# Nanobody substitutions against an XRE family regulator

The target is a DNA-binding transcriptional regulator of the XRE family from Actinomycetes, possibly a single domain of it.

Target sequence: MRTISMQWNLRQVMADRGLFQTSQLLPLLEERGIHLTREHVYRLVTKPPQRLNTDVFVALCDALGCTPNDLVVPVVEQRPAAKTGTTDSGPKIGSLRPVRAKVRRPDGA

Starting nanobody, numbered sequentially: QVQLVESGGGLVQPGRSLRLSCAASGYPGRINYMAWYRQAPGKQRELVASILAEKYTNYADSVKGRFTISRDNGKNTVYLQMNSLKPEDTAVYYCNVGTSRYWGQGTQVTVSS

Predicted complex (target, then binder):
Amino acid sequence: MRTISMQWNLRQVMADRGLFQTSQLLPLLEERGIHLTREHVYRLVTKPPQRLNTDVFVALCDALGCTPNDLVVPVVEQRPAAKTGTTDSGPKIGSLRPVRAKVRRPDGA
Amino acid sequence: QVQLVESGGGLVQPGRSLRLSCAASGYPGRINYMAWYRQAPGKQRELVASILAEKYTNYADSVKGRFTISRDNGKNTVYLQMNSLKPEDTAVYYCNVGTSRYWGQGTQVTVSS
């Protein structure tokens, strides 16, 4: 059985570029139209996100001069089969949710 | 498409200086990240210095205080000033911009008495 997880390299990519404080990322993101709180940026740098806005993702790549592969590395592990609870039942519903676009016009900038 | 041209390498005695330059052409707009790497024979390529957003610099420990990375504002040209060169600095030096696919052909630096 294969287990897939993610290595989130944002802190390392920042460090490779001489950015050692998470607050240094804020102005780079603001230049690219991404307005996150300092606390949100701190969490983004220090913890792997379970959900990530694609606009934020590409802004990170541009701001740091890196590729998606530099930030996200899949980790594949082969684990012995372990029995923990029930694994059967009905079909799993696809987890992909369509992201609805905003239905209103964007504010004038 | 993107071309990177390194220059400024050569043979020098220990303690002397060299200045490397790398001009990037064919890139639409401003490159935000530029870096110098080096590879000595039998070793893996290693980061020497990088510059992001014209102000955030990073250096390998082995070159701190001796090497300085800089770039022209508004140009896609990066420089590496290498002072107090040591034999251990002997390597091919490569320019890198943005991603691993944009590399120059390299310029040889040899530090030898």

All structures and all shifts in binding described here are computed predictions, and none has been checked by measurement.

## Step 1: leucine 52 to glutamine, threonine 99 to alanine

These substitutions in the binder's CDR2 and CDR3 are expected to reduce affinity relative to the start. Neither design docks reliably, so contacts cannot explain the difference.

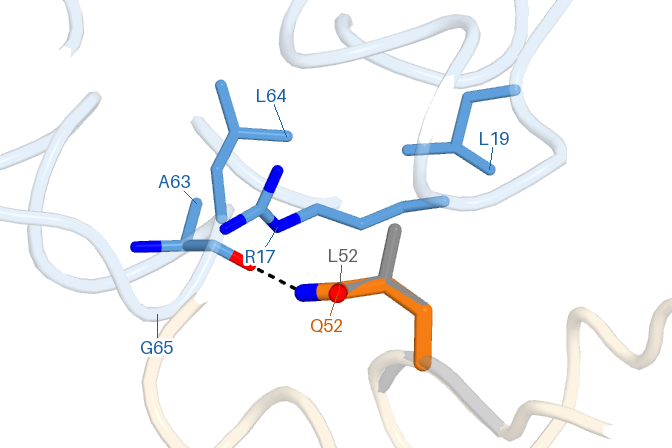
Leucine 52 to glutamine near target Arg17, Leu19 and Leu64, with the old side chain gray, the new one orange and target residues blue. Each close-up shows one of several predicted models, with close polar atoms joined by dashes; the description keeps to bonds found in a majority of the models.

## Step 2: serine 50 to arginine, threonine 57 to aspartate

With these CDR2 substitutions, the nanobody is predicted to bind more weakly than the start. Both add charge, but the binding geometry remains too uncertain to implicate either.

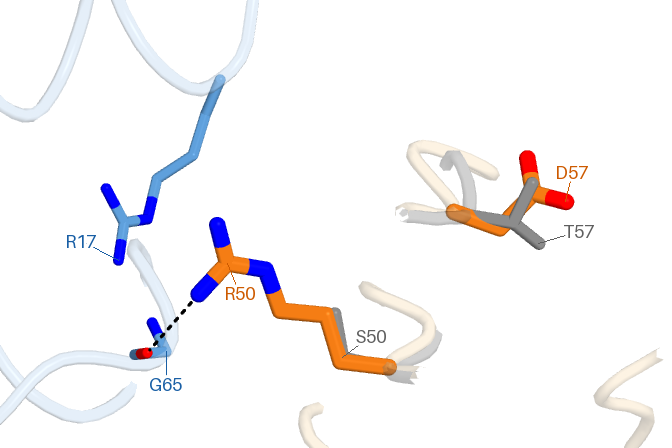
Serine 50 to arginine and threonine 57 to aspartate, with target Arg17 and Gly65.

## Step 3: serine 50 to histidine, leucine 52 to methionine

Predicted affinity decreases with this CDR2 pair. It introduces a ring and a more flexible hydrophobic chain, without producing a dependable model of the complex.

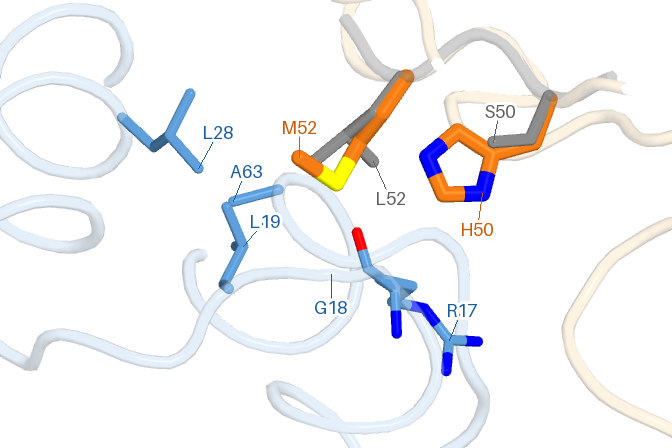
Serine 50 to histidine and leucine 52 to methionine, with target Arg17, Gly18 and Leu19.

## Step 4: leucine 52 to serine

On its own, this substitution is predicted to be damaging. Every replacement of Leu52 tried has fared worse, suggesting that its branched hydrophobic side chain is useful, although no reliable contacts show why. The start remains the best design so far.

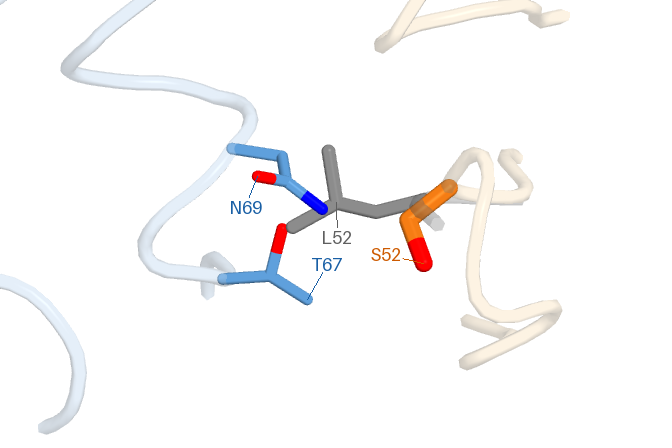
Leucine 52 to serine, with target Thr67 and Asn69.

## Step 5: asparagine 32 to aspartate, serine 50 to glutamine

This CDR1 and CDR2 pair is expected to enhance affinity, and it is carried forward. A credible complex now emerges. Binder Asp32 forms a salt bridge with target Arg32, though it also lies near the like-charged Glu31. Binder Gln50 hydrogen bonds to the backbone of target Asp16, perhaps helped by its longer reach. Either substitution could account for the gain.

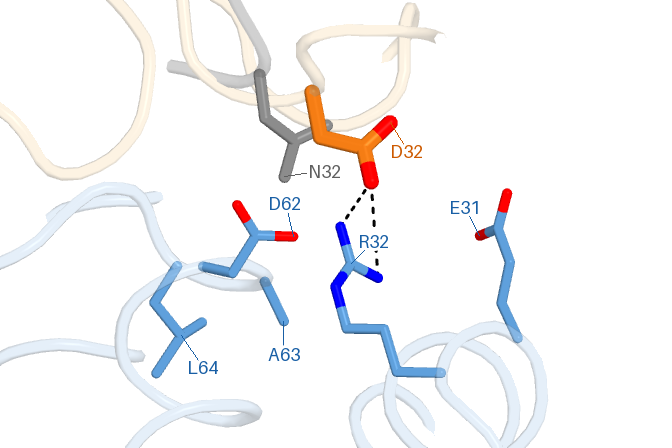
Asparagine 32 to aspartate, with target Glu31, Arg32 and Asp62.

## Step 6: tyrosine 33 to asparagine, tyrosine 56 to lysine, asparagine 58 to leucine

Predicted affinity decreases sharply against the step 5 design. There, Tyr33 in CDR1 rests against target Arg17, Leu64 and Gly65. In CDR2, Tyr56 lies against target Leu19 and Gln24 and hydrogen bonds to the latter, while Asn58 bonds to the target's Gly18 backbone. The variant has no dependable placement, plausibly because it gives up both rings and a polar contact at once.

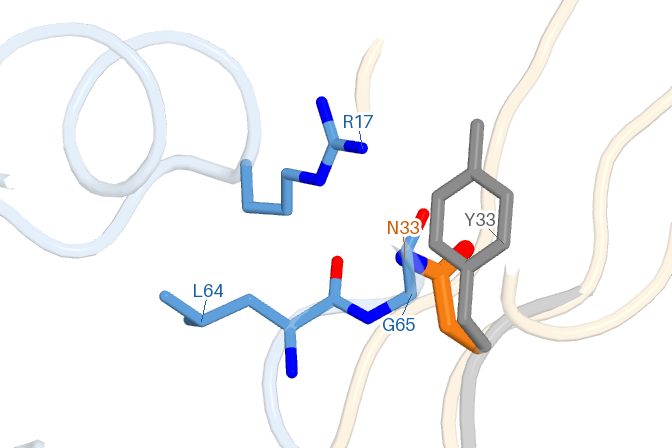
Tyrosine 33 to asparagine, with target Arg17, Leu64 and Gly65.

## Step 7: tyrosine 33 to threonine, tyrosine 56 to glutamine

This variant is predicted to bind far more weakly. Binder Asn58 is retained, yet docking again becomes unreliable. Polar side chains probably cannot replace the broad aromatic surfaces, though the tyrosines' separate contributions are unknown.

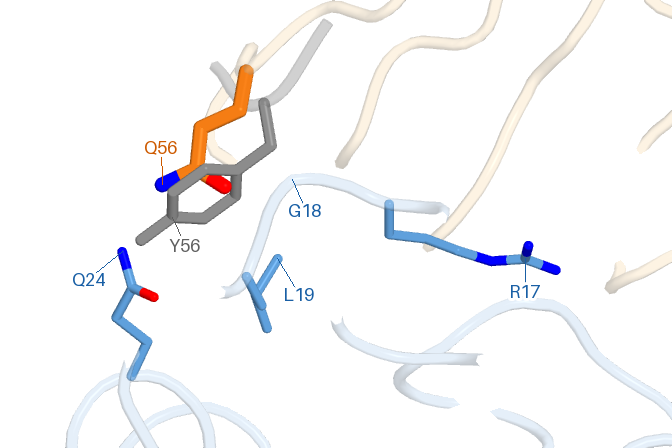
Tyrosine 56 to glutamine, with target Arg17, Gly18, Leu19 and Gln24.

## Step 8: asparagine 58 to serine, glycine 98 to asparagine

The pair is predicted to be advantageous and gives the best design so far. In CDR3, Gly98 only grazed target Gly65 and Cys66, whereas Asn98 presses against target Asp62 and hydrogen bonds to it. Binder position 58 moves its backbone partner from target Gly18 to Asp16.

The nanobody also shifts. Its Arg30 meets target Glu31 and bonds through its backbone to target Arg32, while its Asp32 settles against target Leu28 and escapes the repulsion from Glu31. The benefit may be spread across these changes.

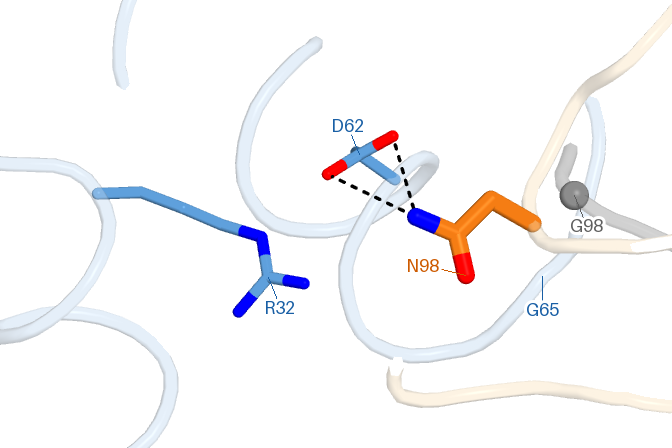
Glycine 98 to asparagine, with target Arg32, Asp62 and Gly65.

## Step 9: tyrosine 27 to glycine, tyrosine 33 to histidine, asparagine 98 to valine

Together these are expected to reduce affinity greatly. Binder Tyr27, in CDR1, and Asn98 both hydrogen bond to target Asp62, which glycine and valine side chains cannot do. The ring beside target Arg17 also shrinks. The model no longer settles, and no single cause can be picked out.

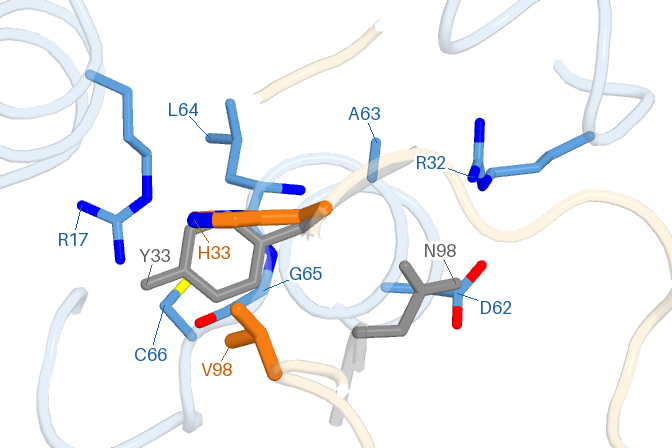
Tyrosine 33 to histidine and asparagine 98 to valine, with target Arg17, Asp62 and Gly65.

## Step 10: aspartate 32 to glutamate, tyrosine 33 to leucine, asparagine 98 to histidine

This combination is predicted to be highly damaging. It lengthens the acid paired with target Arg32, removes the ring against target Arg17 and enlarges the partner of target Asp62. Any of these could spoil the fit, and the new contacts are too uncertain to interpret.

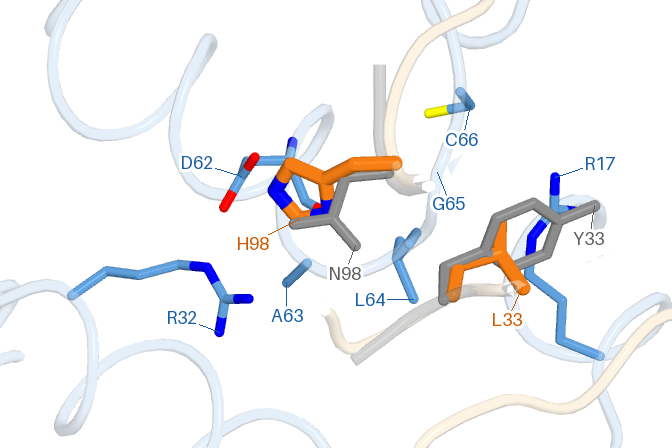
Tyrosine 33 to leucine and asparagine 98 to histidine, with target Arg17, Asp62 and Gly65.

## Step 11: tyrosine 33 to histidine, lysine 55 to arginine

Predicted affinity decreases steeply relative to the step 8 design, and the docking is again unresolved. Lys55 in CDR2 has no lasting target contact, and arginine keeps its charge. The likelier cause is therefore the loss of Tyr33's packing against target Arg17, Leu64 and Gly65 in this arrangement.

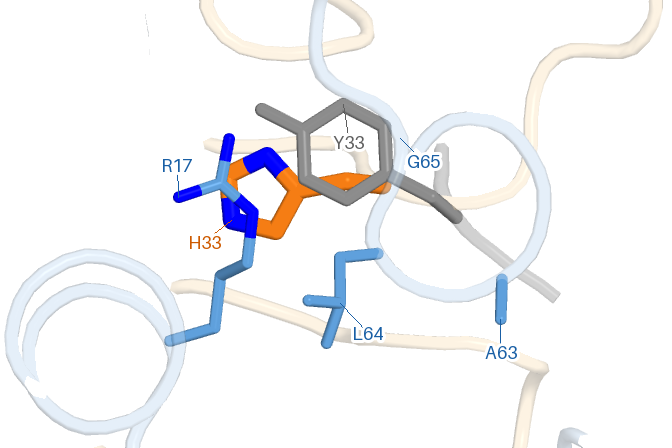
Tyrosine 33 to histidine, with target Arg17, Ala63, Leu64 and Gly65.

## Step 12: aspartate 32 to serine, tyrosine 33 to histidine, serine 58 to asparagine

This variant is predicted to bind more tightly, and all three substitutions are kept. The nanobody sits differently. Ser32 gives up the aspartate's contacts with target Leu28 and Arg32 and lightly brushes target Asp62 through Gly65. His33 still leans on target Arg17, and the restored Asn58 lies against target Gly18 instead of bonding to the Asp16 backbone.

His33 accompanied large predicted losses in steps 9 and 11, so its value seems to depend on context. A smaller, uncharged neighbor at position 32 may permit a placement that suits it.

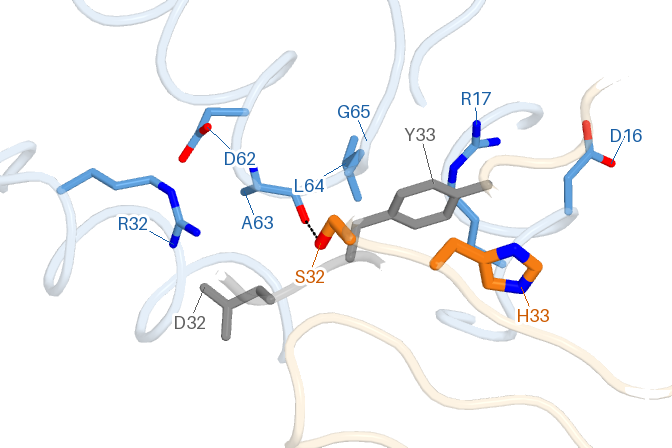
Aspartate 32 to serine and tyrosine 33 to histidine, with target Arg17, Arg32 and Asp62 through Gly65.

## Step 13: glutamine 50 to serine, lysine 55 to glutamate, asparagine 98 to glycine

Against the step 12 design, these are expected to reduce affinity substantially. In that design, binder Gln50 rests on target Arg17, and Lys55 forms a salt bridge with target Glu31. Binder Asn98 lies against target Gly65, bonds to its backbone, and uses its own backbone to bond to Arg17. Trimming two side chains and reversing a paired charge probably explains why no convincing complex remains.

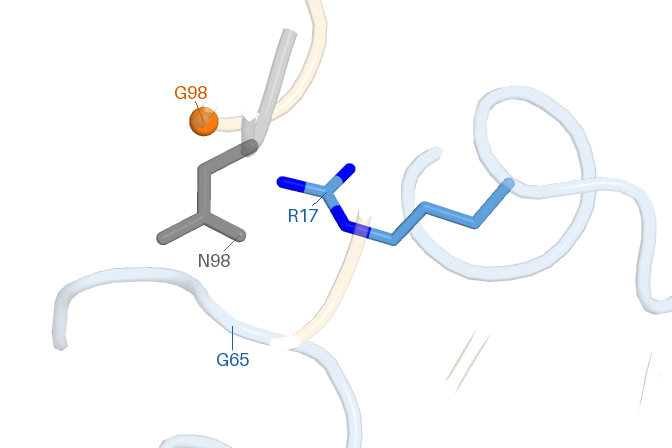
Asparagine 98 to glycine, with target Arg17 and Gly65.

## Step 14: asparagine 98 to phenylalanine

Predicted affinity increases with this single substitution, which is retained. Phe98 forfeits the asparagine's hydrogen bonds but spreads across target Gly65, Cys66 and Thr67. A flat ring plausibly suits this loop, where glycine leaves the backbone accessible.

The binder shifts as well. Its Tyr27 gains a hydrogen bond to target Asp62, its Arg30 switches salt bridges from Asp62 to Glu31, and its Ser32 settles on target Ala63. Binder Lys55 loses its bridge to Glu31, and Tyr56 its bond to the target's Gln24 backbone.

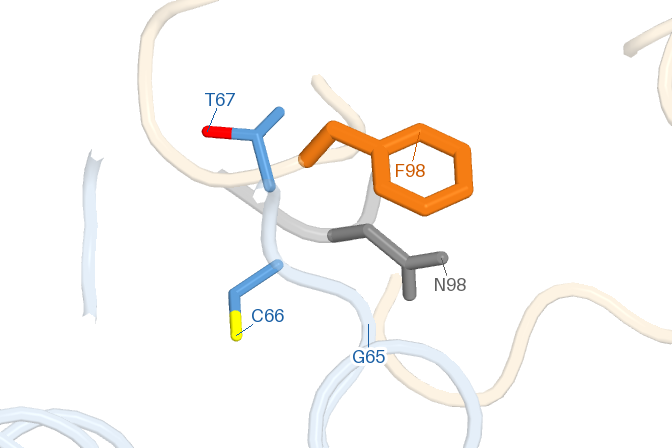
Asparagine 98 to phenylalanine, with target Gly65, Cys66 and Thr67.

## Step 15: lysine 55 to arginine, serine 100 to arginine

The nanobody is predicted to bind more weakly with this pair. Neither original residue contacts the target consistently. Arg55 gains a salt bridge with target Glu31, while Arg100 in CDR3 only skims target Asp16 and Pro106. These contacts do not explain the loss.

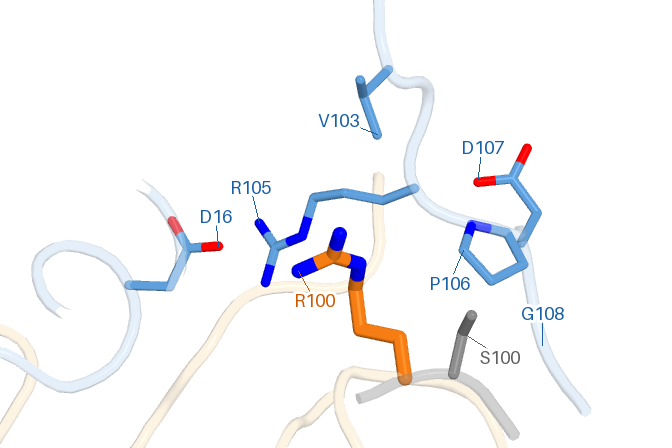
Serine 100 to arginine, with target Asp16, Arg105 and Pro106.

## Step 16: arginine 30 to leucine, phenylalanine 98 to leucine

This pair is expected to reduce affinity. Binder Leu98 covers the same target loop as phenylalanine, but Leu30 merely grazes target Asp62. Losing the salt bridge to target Glu31 may outweigh relief from repulsion by target Arg32, although the smaller side chain at 98 could also contribute.

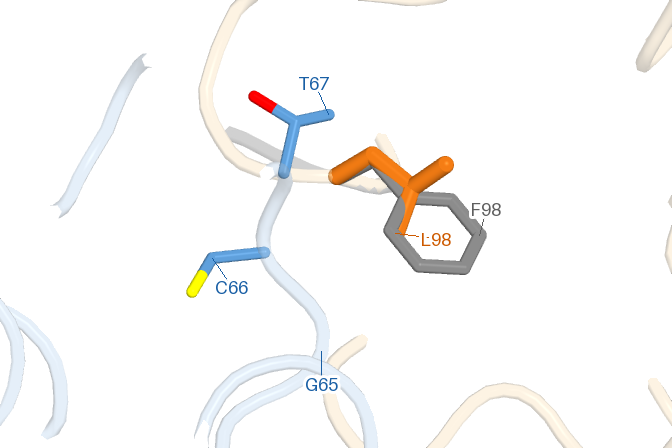
Phenylalanine 98 to leucine, with target Gly65, Cys66 and Thr67.

## The resulting design

The step 14 design is the best overall and is predicted to bind far more tightly than the start, with moderate confidence in its interface. It carries asparagine 32 to serine, tyrosine 33 to histidine, serine 50 to glutamine and glycine 98 to phenylalanine.

Final sequence: QVQLVESGGGLVQPGRSLRLSCAASGYPGRISHMAWYRQAPGKQRELVAQILAEKYTNYADSVKGRFTISRDNGKNTVYLQMNSLKPEDTAVYYCNVFTSRYWGQGTQVTVSS

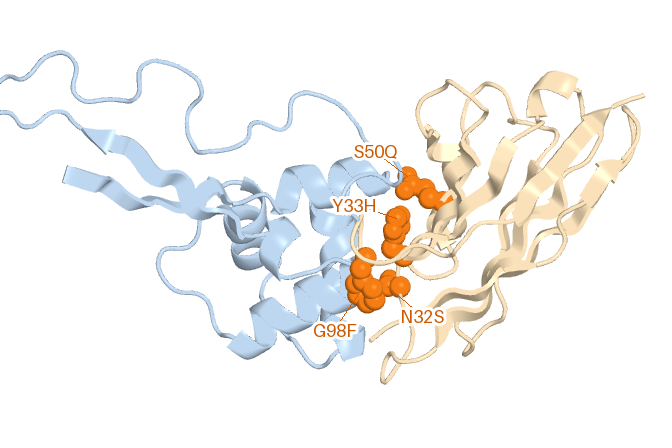
The final complex, with the target pale blue, the binder pale orange and side chains that differ from the start as orange spheres.

## What the predictions favor

The predictions favor a binder that surrounds target Arg17 and covers the Gly65 to Thr67 loop. Binder His33, Gln50 and Leu52 all lie against Arg17, and Gln50 also bonds to the target's Asp16 backbone. Leu52 supplies hydrophobic contact with target Leu19 and Leu64, and Tyr56 adds a ring against Leu19. Phenylalanine at binder position 98 covers the loop and has the most direct support, having been introduced alone.

Polar contacts complete the modelled site. Binder Tyr27 hydrogen bonds to target Asp62, Arg30 pairs with target Glu31, and the small Ser32 bonds to the target's Ala63 backbone. Binder Thr99 bonds to target Arg17 and Asp70, while Arg101 lies along target Thr67.

The predictions argue against replacing binder Leu52, removing the rings at 33 and 56, or adding arginines at 55 and 100 together. Most of these warnings come from combined substitutions, and histidine at 33 is favored only alongside Ser32 and Asn58.